# Designing a minibinder against a DUF2887 domain-containing protein

The target is a DUF2887 domain-containing protein from Cyanophyceae.

Target sequence: MKTDSIFYRIFQSIPTTFFELINQPPQLPSVYQFSSVEVKQLAFRIDGVFLPNAAELPIYFAEVQFQPDKKFYSRLFTEIFNYLDKTELINNWRGVVIYPNRSVDTGDSERYTELLNSQRVTRVYLDELSSIEASSIGIETVKVIRNS

Starting binder, the first template: MSEKEKEIEMLEERLDEIDEKAEEAAERLISALKKIDARIEELKNSGSSDENKREIRRLRRIRRNLIRNFGRLLYYLDQEDEAVEKEIEEIES

Structure prediction before any mutation:
Amino acid sequence: MKTDSIFYRIFQSIPTTFFELINQPPQLPSVYQFSSVEVKQLAFRIDGVFLPNAAELPIYFAEVQFQPDKKFYSRLFTEIFNYLDKTELINNWRGVVIYPNRSVDTGDSERYTELLNSQRVTRVYLDELSSIEASSIGIETVKVIRNS
Amino acid sequence: MSEKEKEIEMLEERLDEIDEKAEEAAERLISALKKIDARIEELKNSGSSDENKREIRRLRRIRRNLIRNFGRLLYYLDQEDEAVEKEIEEIES
């Protein structure tokens, strides 16, 4: 099962979901395009990227990680910096990592402390999103759909 | 077909079922989020009353809860998928 592909389809269909996860204002699809990008010179590809349409807006690199991986942060920054080195875009950048819970965030991080503790990288833990009880949520969703 | 081949086929059918559940849940989530977002836009366009603001906050909380519960389901299904894949590897080794 490919959990990242499911989330990337959600982000392509409803981009505002991504920006809500990182506590940013919702962005219109006309402002950010969700896509895959290639670095042909290095024969690699990044599958989850929000590309801005204005120079003052950052590029968002979106990673979905549901499995523990000790080398995750090394791979993350390698991919980002390889793309930045080859792109003609001059935009600033942000990294976003979507974890199901904190227990999956086990990558060796000591070499990347300054990047991870900055606003450059946002780590999202889906189980920590604010909530009402799940059964209450189901009932309220049905009411909204029926009454609208 | 050997007993091992039959067992692997059943496990592969289980993997297909896990994938179908994940896809169905994703489709339901996308549909629900689109309906919530449309309702929020209606409320924004109908004025800035205190009642509208309260309803928008309620809908945003529901939105976040749907995403949280989806993440929990998908994590469970991913763990189940891994367990089945490991079982197949053990049979094939």
């Amino acid at each position: 099962m490919k959990t990242d592909s499911i989330f990337y389809r959600i982000f392509q269909s409803i981009p505002t979901t991504f920006f809500e996860l990182i506590n940013q204002p919702p962005q219109l699809p006309s402002v950010y395009q969700f896509s895959s990008v290639e670095v042909k010179q290095l024969a690699f590809r990044i599958d989850g990227v929000f590309l801005p349409n204005a120079a003052e807006l950052p590029i968002y690199f979106a990673e979905v990680q549901f499995q523990p991986d000790k080398k995750f942060y090394s791979r993350l920054f390698t991919e980002i910096f390889n793309y930045l080195d080859k792109t003609e875009l001059i935009n600033n950048w942000r990294g976003v990592v979507i974890y199901p819970n904190r227990s999956v965030d086990t990558g060796d991080s000591e070499r990347y402390t300054e990047l991870l503790n900055s606003q450059r990288v946002t780590r999202v833990y889906l189980d920590e999103l604010s909530s009402i009880e799940a059964s209450s949520i189901g009932i309220e969703t049905v009411k909204v759909i029926r009454n609208s | 077909m050997s007993e091992k081949e039959k067992e692997i086929e059943m496990l592969e059918e289980r993997l297909d079922e896990i994938d179908e559940k994940a896809e169905e849940a994703a489709e339901r989530l996308i549909s629900a989020l689109k309906k919530i977002d449309a309702r929020i836009e209606e409320l924004k366009n109908s004025g800035s009353s205190d009642e509208n603001k309260r309803e928008i906050r309620r809908l945003r909380r529901i939105r976040r809860n749907l995403i949280r519960n989806f993440g929990r389901l998908l994590y469970y299904l991913d763990q189940e998928d891994e367990a089945v894949e490991k079982e197949i590897e053990e049979i094939e080794s």

All structures and binding effects described here are computed, not measured.

## Trial 1: K to F at position 34, I to T at position 67

These swaps are predicted to reduce affinity for the target. In binder helix 1, F34 rests against target I14, as K34 did. In helix 2, T67 still meets target L129, but a smaller, polar side chain may be a poorer partner for leucine. The template is kept.

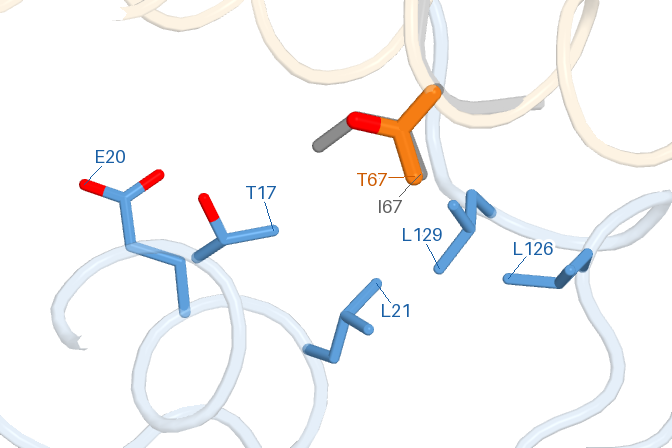
I to T at position 67 near target T17, L21 and L129, with the old side chain gray, the new one orange and target residues blue. Only one of the repeated predictions is pictured each time, with dashes for its possible hydrogen bonds; some don't hold up in repeat predictions, and the text doesn't count them.

## Trial 2: E to D at position 23, L to W at position 74, L to V at position 77

For this variant, the predicted strength of binding shrinks sharply, and no reliable bound structure emerges. In the template, which stays, E23 forms a salt bridge with target R9, L77 touches target M1, and L74 nestles among target M1, T3, I6, F7 and F66. Tryptophan may overfill that site, while the two shorter residues may fall short of their partners.

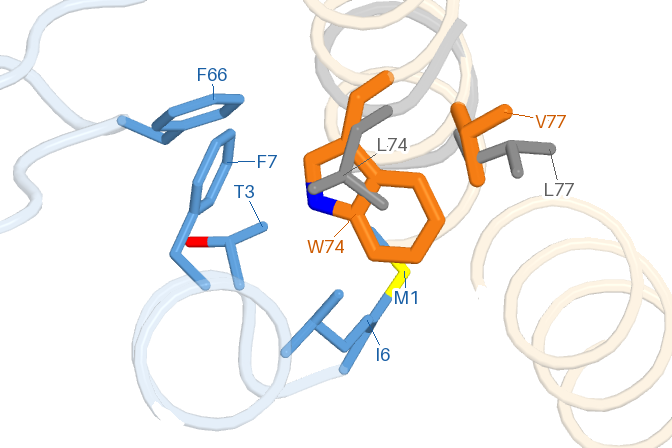
L to W at position 74 and L to V at position 77, overlaid on the template's pose near target M1, I6, F7 and F66.

## Trial 3: N to Y at position 65, D to L at position 78

With these helix 2 swaps, computed affinity declines steeply. Binder N65 lay against target S131, I132 and I137, whereas the bulkier Y65 meets E133. Binder L78 touches target M1 and F66 but cannot make the hydrogen bond that D78 made to target Q67. Both swaps are dropped.

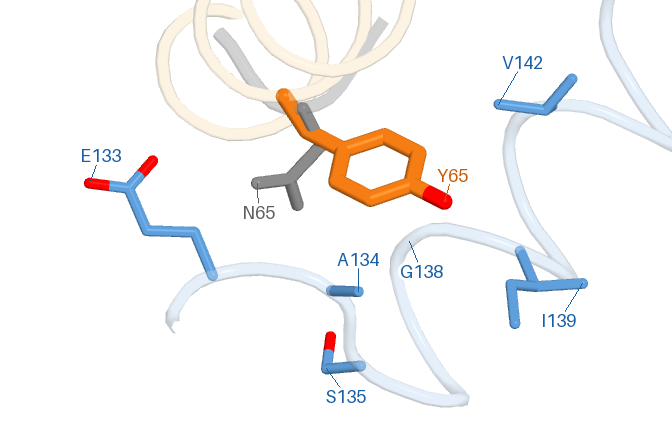
N to Y at position 65 near target E133, A134 and S135, with the old binder overlaid on the new pose.

## Trial 4: A to K at position 26, L to M at position 74

This pair makes predicted binding much weaker. Binder A26, in helix 1, only grazed the target. K26 reaches target I6 and I10 but brings a positive charge close to target R9, a likely source of repulsion. Binder M74 keeps target I6, F7 and F66 while losing M1 and T3. The template stands.

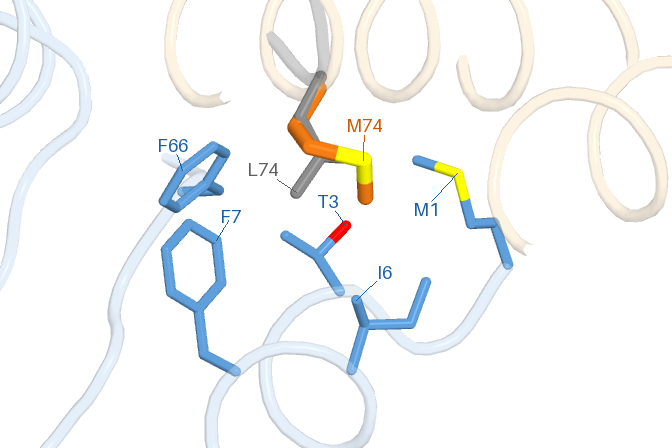
L to M at position 74 among target M1, T3, I6, F7 and F66.

## Trial 5: F to H at position 70, E to D at position 82

When these swaps are modeled, the complex is destabilized. Binder F70 covered target I6, F7 and I10, while the more polar H70 retains only F7, probably leaving that hydrophobic patch less well buried. Binder D82 preserves the hydrogen bond to target Q67 but no longer packs against it. Neither swap is kept.

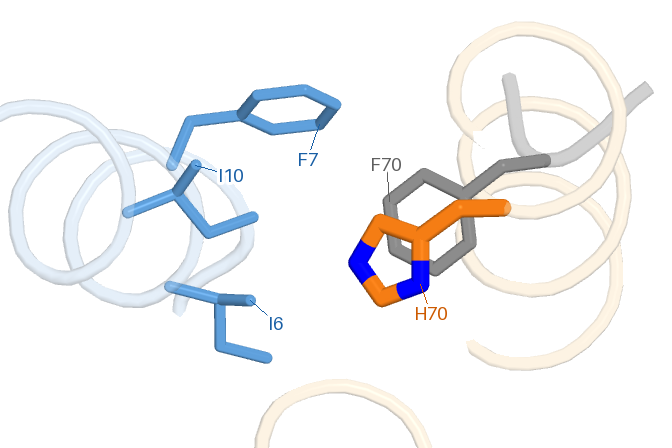
F to H at position 70 beside target I6, F7 and I10.

## Trial 6: I to K at position 30, L to N at position 66

These swaps are predicted to reduce affinity greatly, leaving the binder's placement uncertain. Binder I30 lay on target I10 and I14, an unwelcoming surface for a charge. Binder L66 hardly reached target T141, so any cost of asparagine there may lie in the binder's own folding. The template is unchanged.

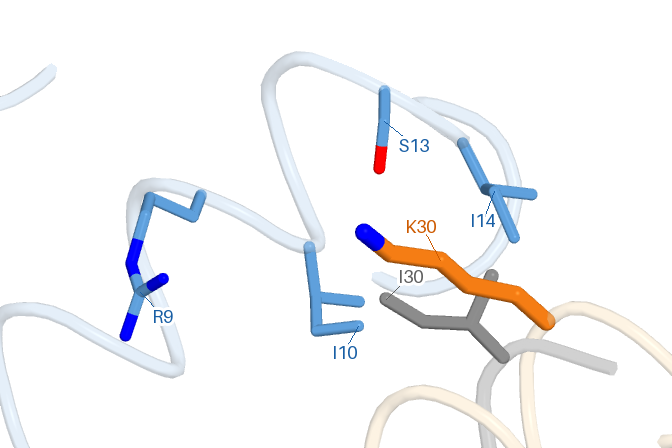
I to K at position 30 near target R9, I10, S13 and I14.

## Trial 7: A to L at position 26, E to L at position 41, K to F at position 44

For this variant, the predicted strength of binding grows. Binder L26 packs against target I6, R9 and I10 without the charge that lysine brought. Farther along helix 1, two positions that had no lasting contact join in: L41 meets target R146, and F44 meets target V142 and K143. The binder shifts, and its R60 gains a salt bridge to target E20. Broader nonpolar contact probably helps, though no single swap can take the credit. This variant becomes the template.

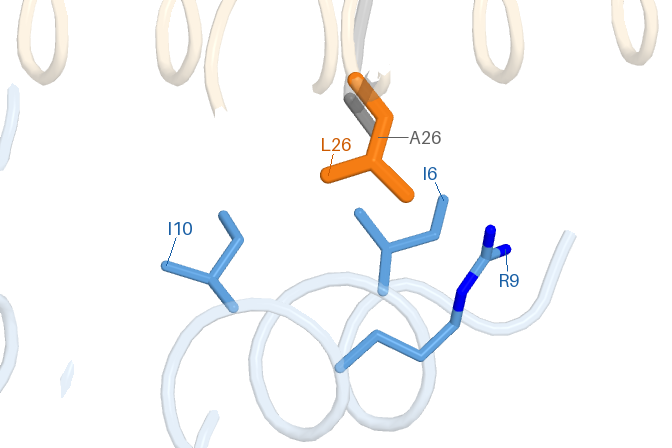
A to L at position 26 beside target I6, R9 and I10, with the old binder overlaid on the new pose.

## Trial 8: I to M at position 30, F to R at position 44, D to F at position 78

With these swaps, computed affinity declines sharply, and no dependable pose is found. They disturb binder I30 on target I14, F44 on target V142 and K143, and D78 at target Q67. Arginine near K143 could be repelled, but that remains a conjecture. The template stays.

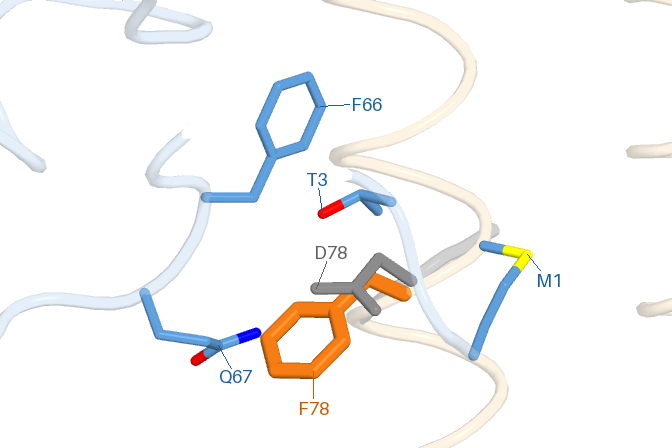
D to F at position 78, overlaid on the template's pose near target M1, T3, F66 and Q67.

## Trial 9: I to Y at position 30, L to V at position 74

This pair makes predicted binding much weaker. Binder Y30 keeps target I14 and adds S13, but the shorter V74 loses target M1 and F7. Valine probably underfills the site, and it also favors helices less than leucine does. Both swaps are discarded.

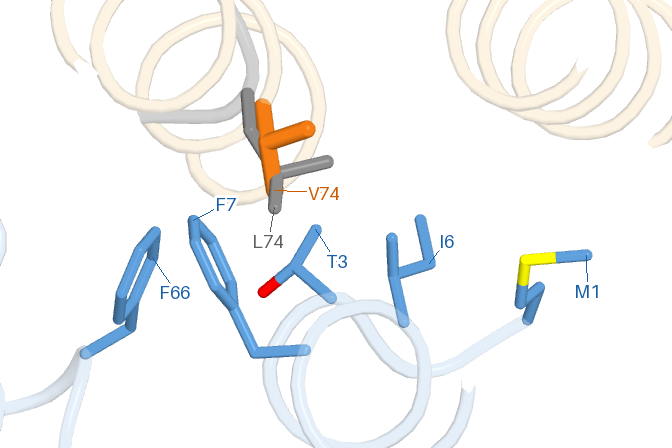
L to V at position 74 among target M1, T3, I6, F7 and F66.

## Trial 10: L to K at position 29, R to L at position 63

When these swaps are modeled, the complex is strongly destabilized. Binder K29 gives up the contact L29 had with target I10. Binder L63 still touches target E20 but, being uncharged, loses the salt bridge. The pose shifts, and binder F44 leaves target V142 and K143. The template is retained.

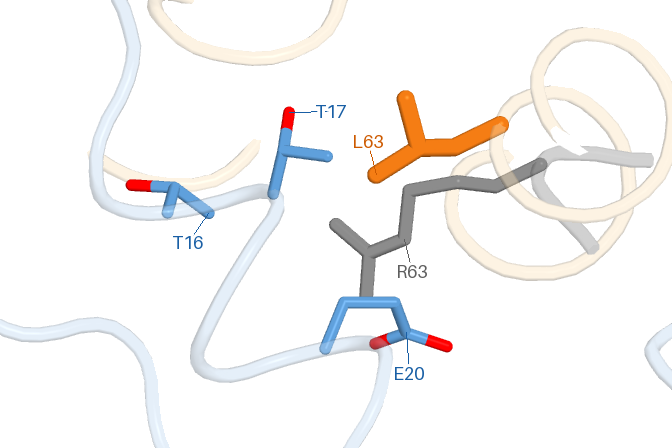
R to L at position 63 near target T16, T17 and E20.

## Trial 11: N to D at position 45, I to L at position 67

These swaps are predicted to enhance affinity. Binder N45 merely brushed target R146, whereas the negatively charged D45 forms a salt bridge with it. Binder L67 keeps target T17 and loses L21 and L129, while nearby binder R64 gains packing against target L129 and I132. The new charge pair is a plausible cause, although it is not tested alone. Both swaps enter the template.

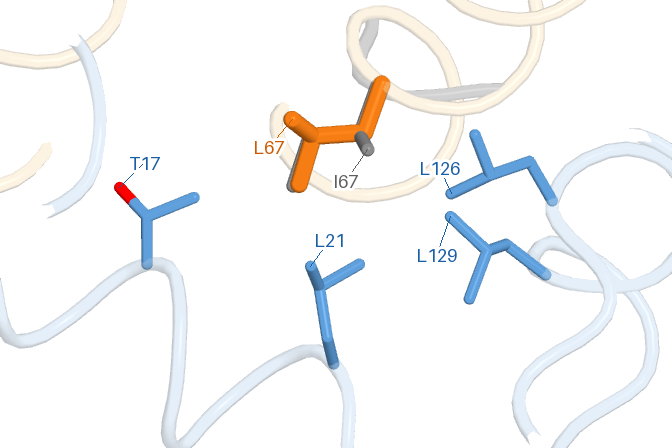
I to L at position 67 near target T17, L21, L126 and L129.

## Trial 12: I to L at position 30, Y to W at position 75, D to F at position 78

For this variant, the predicted strength of binding persists. Binder L30 adds target I10 to its contact with I14. Binder W75 keeps target F66, P100 and V104 but loses N101. Binder F78 trades the hydrogen bond to target Q67 for packing against Q67 and F66. Gains and losses may cancel, and the template stays.

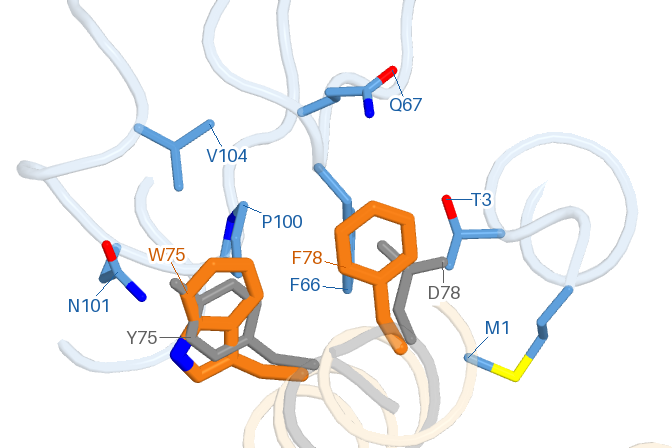
Y to W at position 75 and D to F at position 78 near target F66, Q67, P100 and V104.

## Trial 13: L to M at position 74, D to F at position 78

With this pair, computed affinity declines. Binder M74 loses target T3, and F78 loses target M1. Neither F78 nor binder E82 now hydrogen-bonds to target Q67. Since F78 was tolerated in the previous trial, its effect may depend on the accompanying swaps. The pair is dropped.

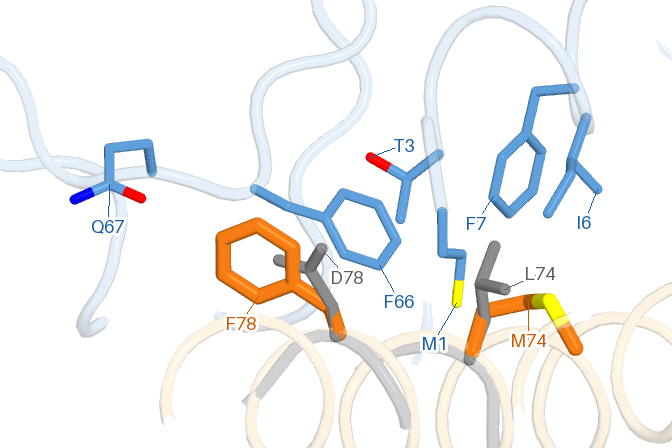
L to M at position 74 and D to F at position 78 near target T3, F7, F66 and Q67.

## Trial 14: E to Q at position 27, L to M at position 74

These swaps leave predicted binding about the same. Binder Q27 just grazes target R9, where E27 had no regular partner. Binder M74 loses target M1 and T3, but binder I18, D19 and D78 make new contacts with those residues. Methionine can evidently be tolerated, which casts more suspicion on K26 in trial 4. The template stands.

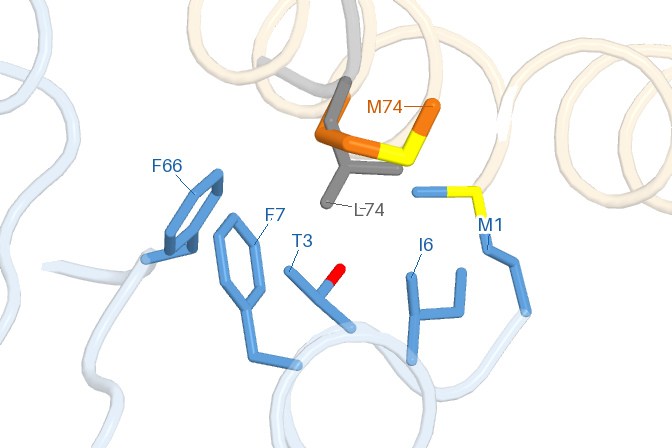
L to M at position 74 beside target M1, T3, I6, F7 and F66.

## Trial 15: D to S at position 37, R to F at position 63, Y to W at position 75

When these swaps are modeled, the complex is largely unaffected. Binder S37 preserves the hydrogen bond to target T16, and W75 again holds target F66, P100 and V104. Binder F63 replaces a salt bridge with packing on target T17 and E20, so that bridge appears dispensable here. The template is kept.

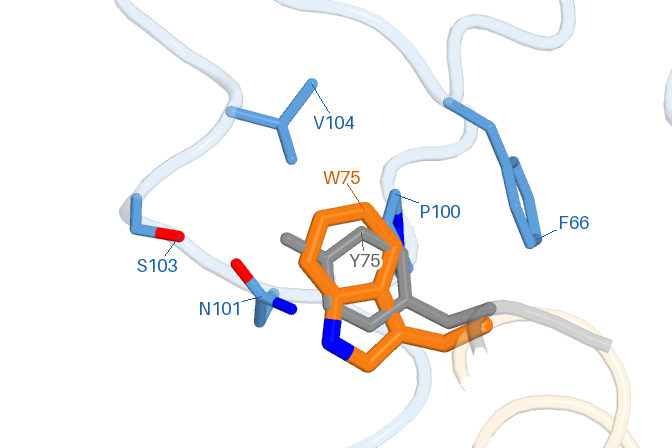
Y to W at position 75 near target F66, P100, N101 and V104.

## Trial 16: E to P at position 24, Y to W at position 75

This pair is predicted to be roughly neutral with respect to affinity. Binder position 24 has no consistent target contact before or after, though proline generally strains a helix. Binder W75 covers the same nonpolar target residues as tyrosine, suggesting that either ring serves. Neither swap is adopted.

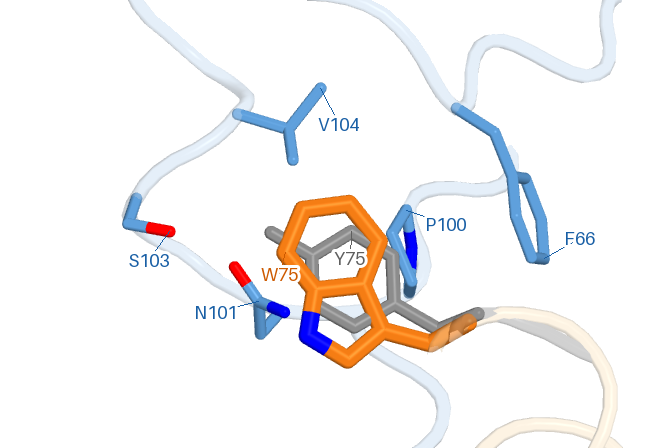
Y to W at position 75 beside target F66, P100, S103 and V104.

## Trial 17: N to H at position 65, F to I at position 70, E to Q at position 82

For this variant, the predicted strength of binding shrinks greatly. Binder H65 gains packing on target S130, A134 and I137, but I70 loses target I6, and Q82 loses the hydrogen bond to target Q67. The pose shifts, and binder L26 and L29 leave target I10, probably loosening the hydrophobic center. The template stays.

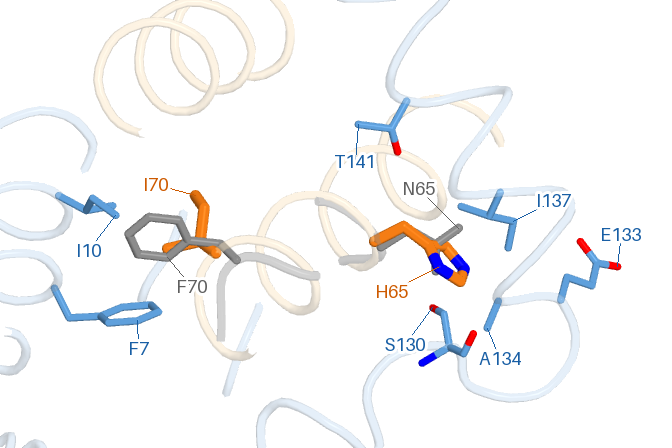
N to H at position 65 and F to I at position 70 near target F7, I10, S130 and I137, with the old binder overlaid on the new pose.

## Trial 18: R to E at position 64, G to V at position 71

With these helix 2 swaps, computed affinity declines steeply. Binder R64 formed a salt bridge with target E20 and hydrogen bonds to the backbone of E20 and L129. E64 reverses the charge and touches only target S131. Binder V71 adds bulk against target L126 and may displace binder F70, which loses target F7. Both swaps are dropped.

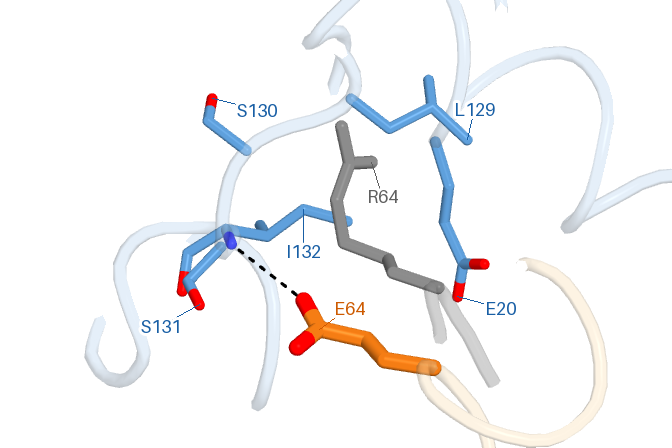
R to E at position 64 near target E20, L129, S131 and I132.

## What the target wants from a binder

The best design is the template from trial 11, predicted to bind far better than the start: MSEKEKEIEMLEERLDEIDEKAEEALERLISALKKIDARILELFDSGSSDENKREIRRLRRIRRNLLRNFGRLLYYLDQEDEAVEKEIEEIES

It carries A to L at position 26, E to L at position 41, K to F at position 44, N to D at position 45 and I to L at position 67.

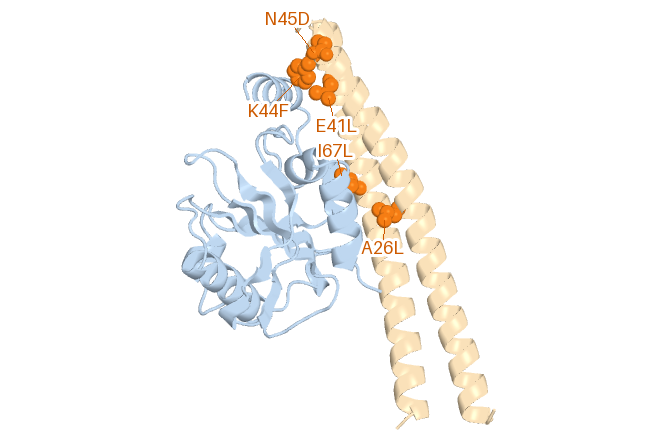
The final complex, with the target pale blue, the binder pale orange and side chains that differ from the start as orange spheres.

The predictions favor hydrophobic cover for target I6, F7, I10 and I14, supplied by binder L26, L29, I30, F70 and L74. They accept tyrosine or tryptophan at binder position 75, against target F66, P100 and V104. Nonpolar binder L41 and F44 extend the interface, meeting target I145 and V142 in the final model.

Around this packing, the predictions favor complementary charges: binder E23 with target R9, D45 with target R146, and R60 and R64 with target E20. Binder D78 and E82 supply hydrogen bonds to target Q67.

Because every trial combines swaps, the cautions are inferences. The predictions argue against lysine at binder positions 26, 29 and 30, smaller side chains at 70, valine or tryptophan at 74, bulky rings at 65, and a negative charge at 64.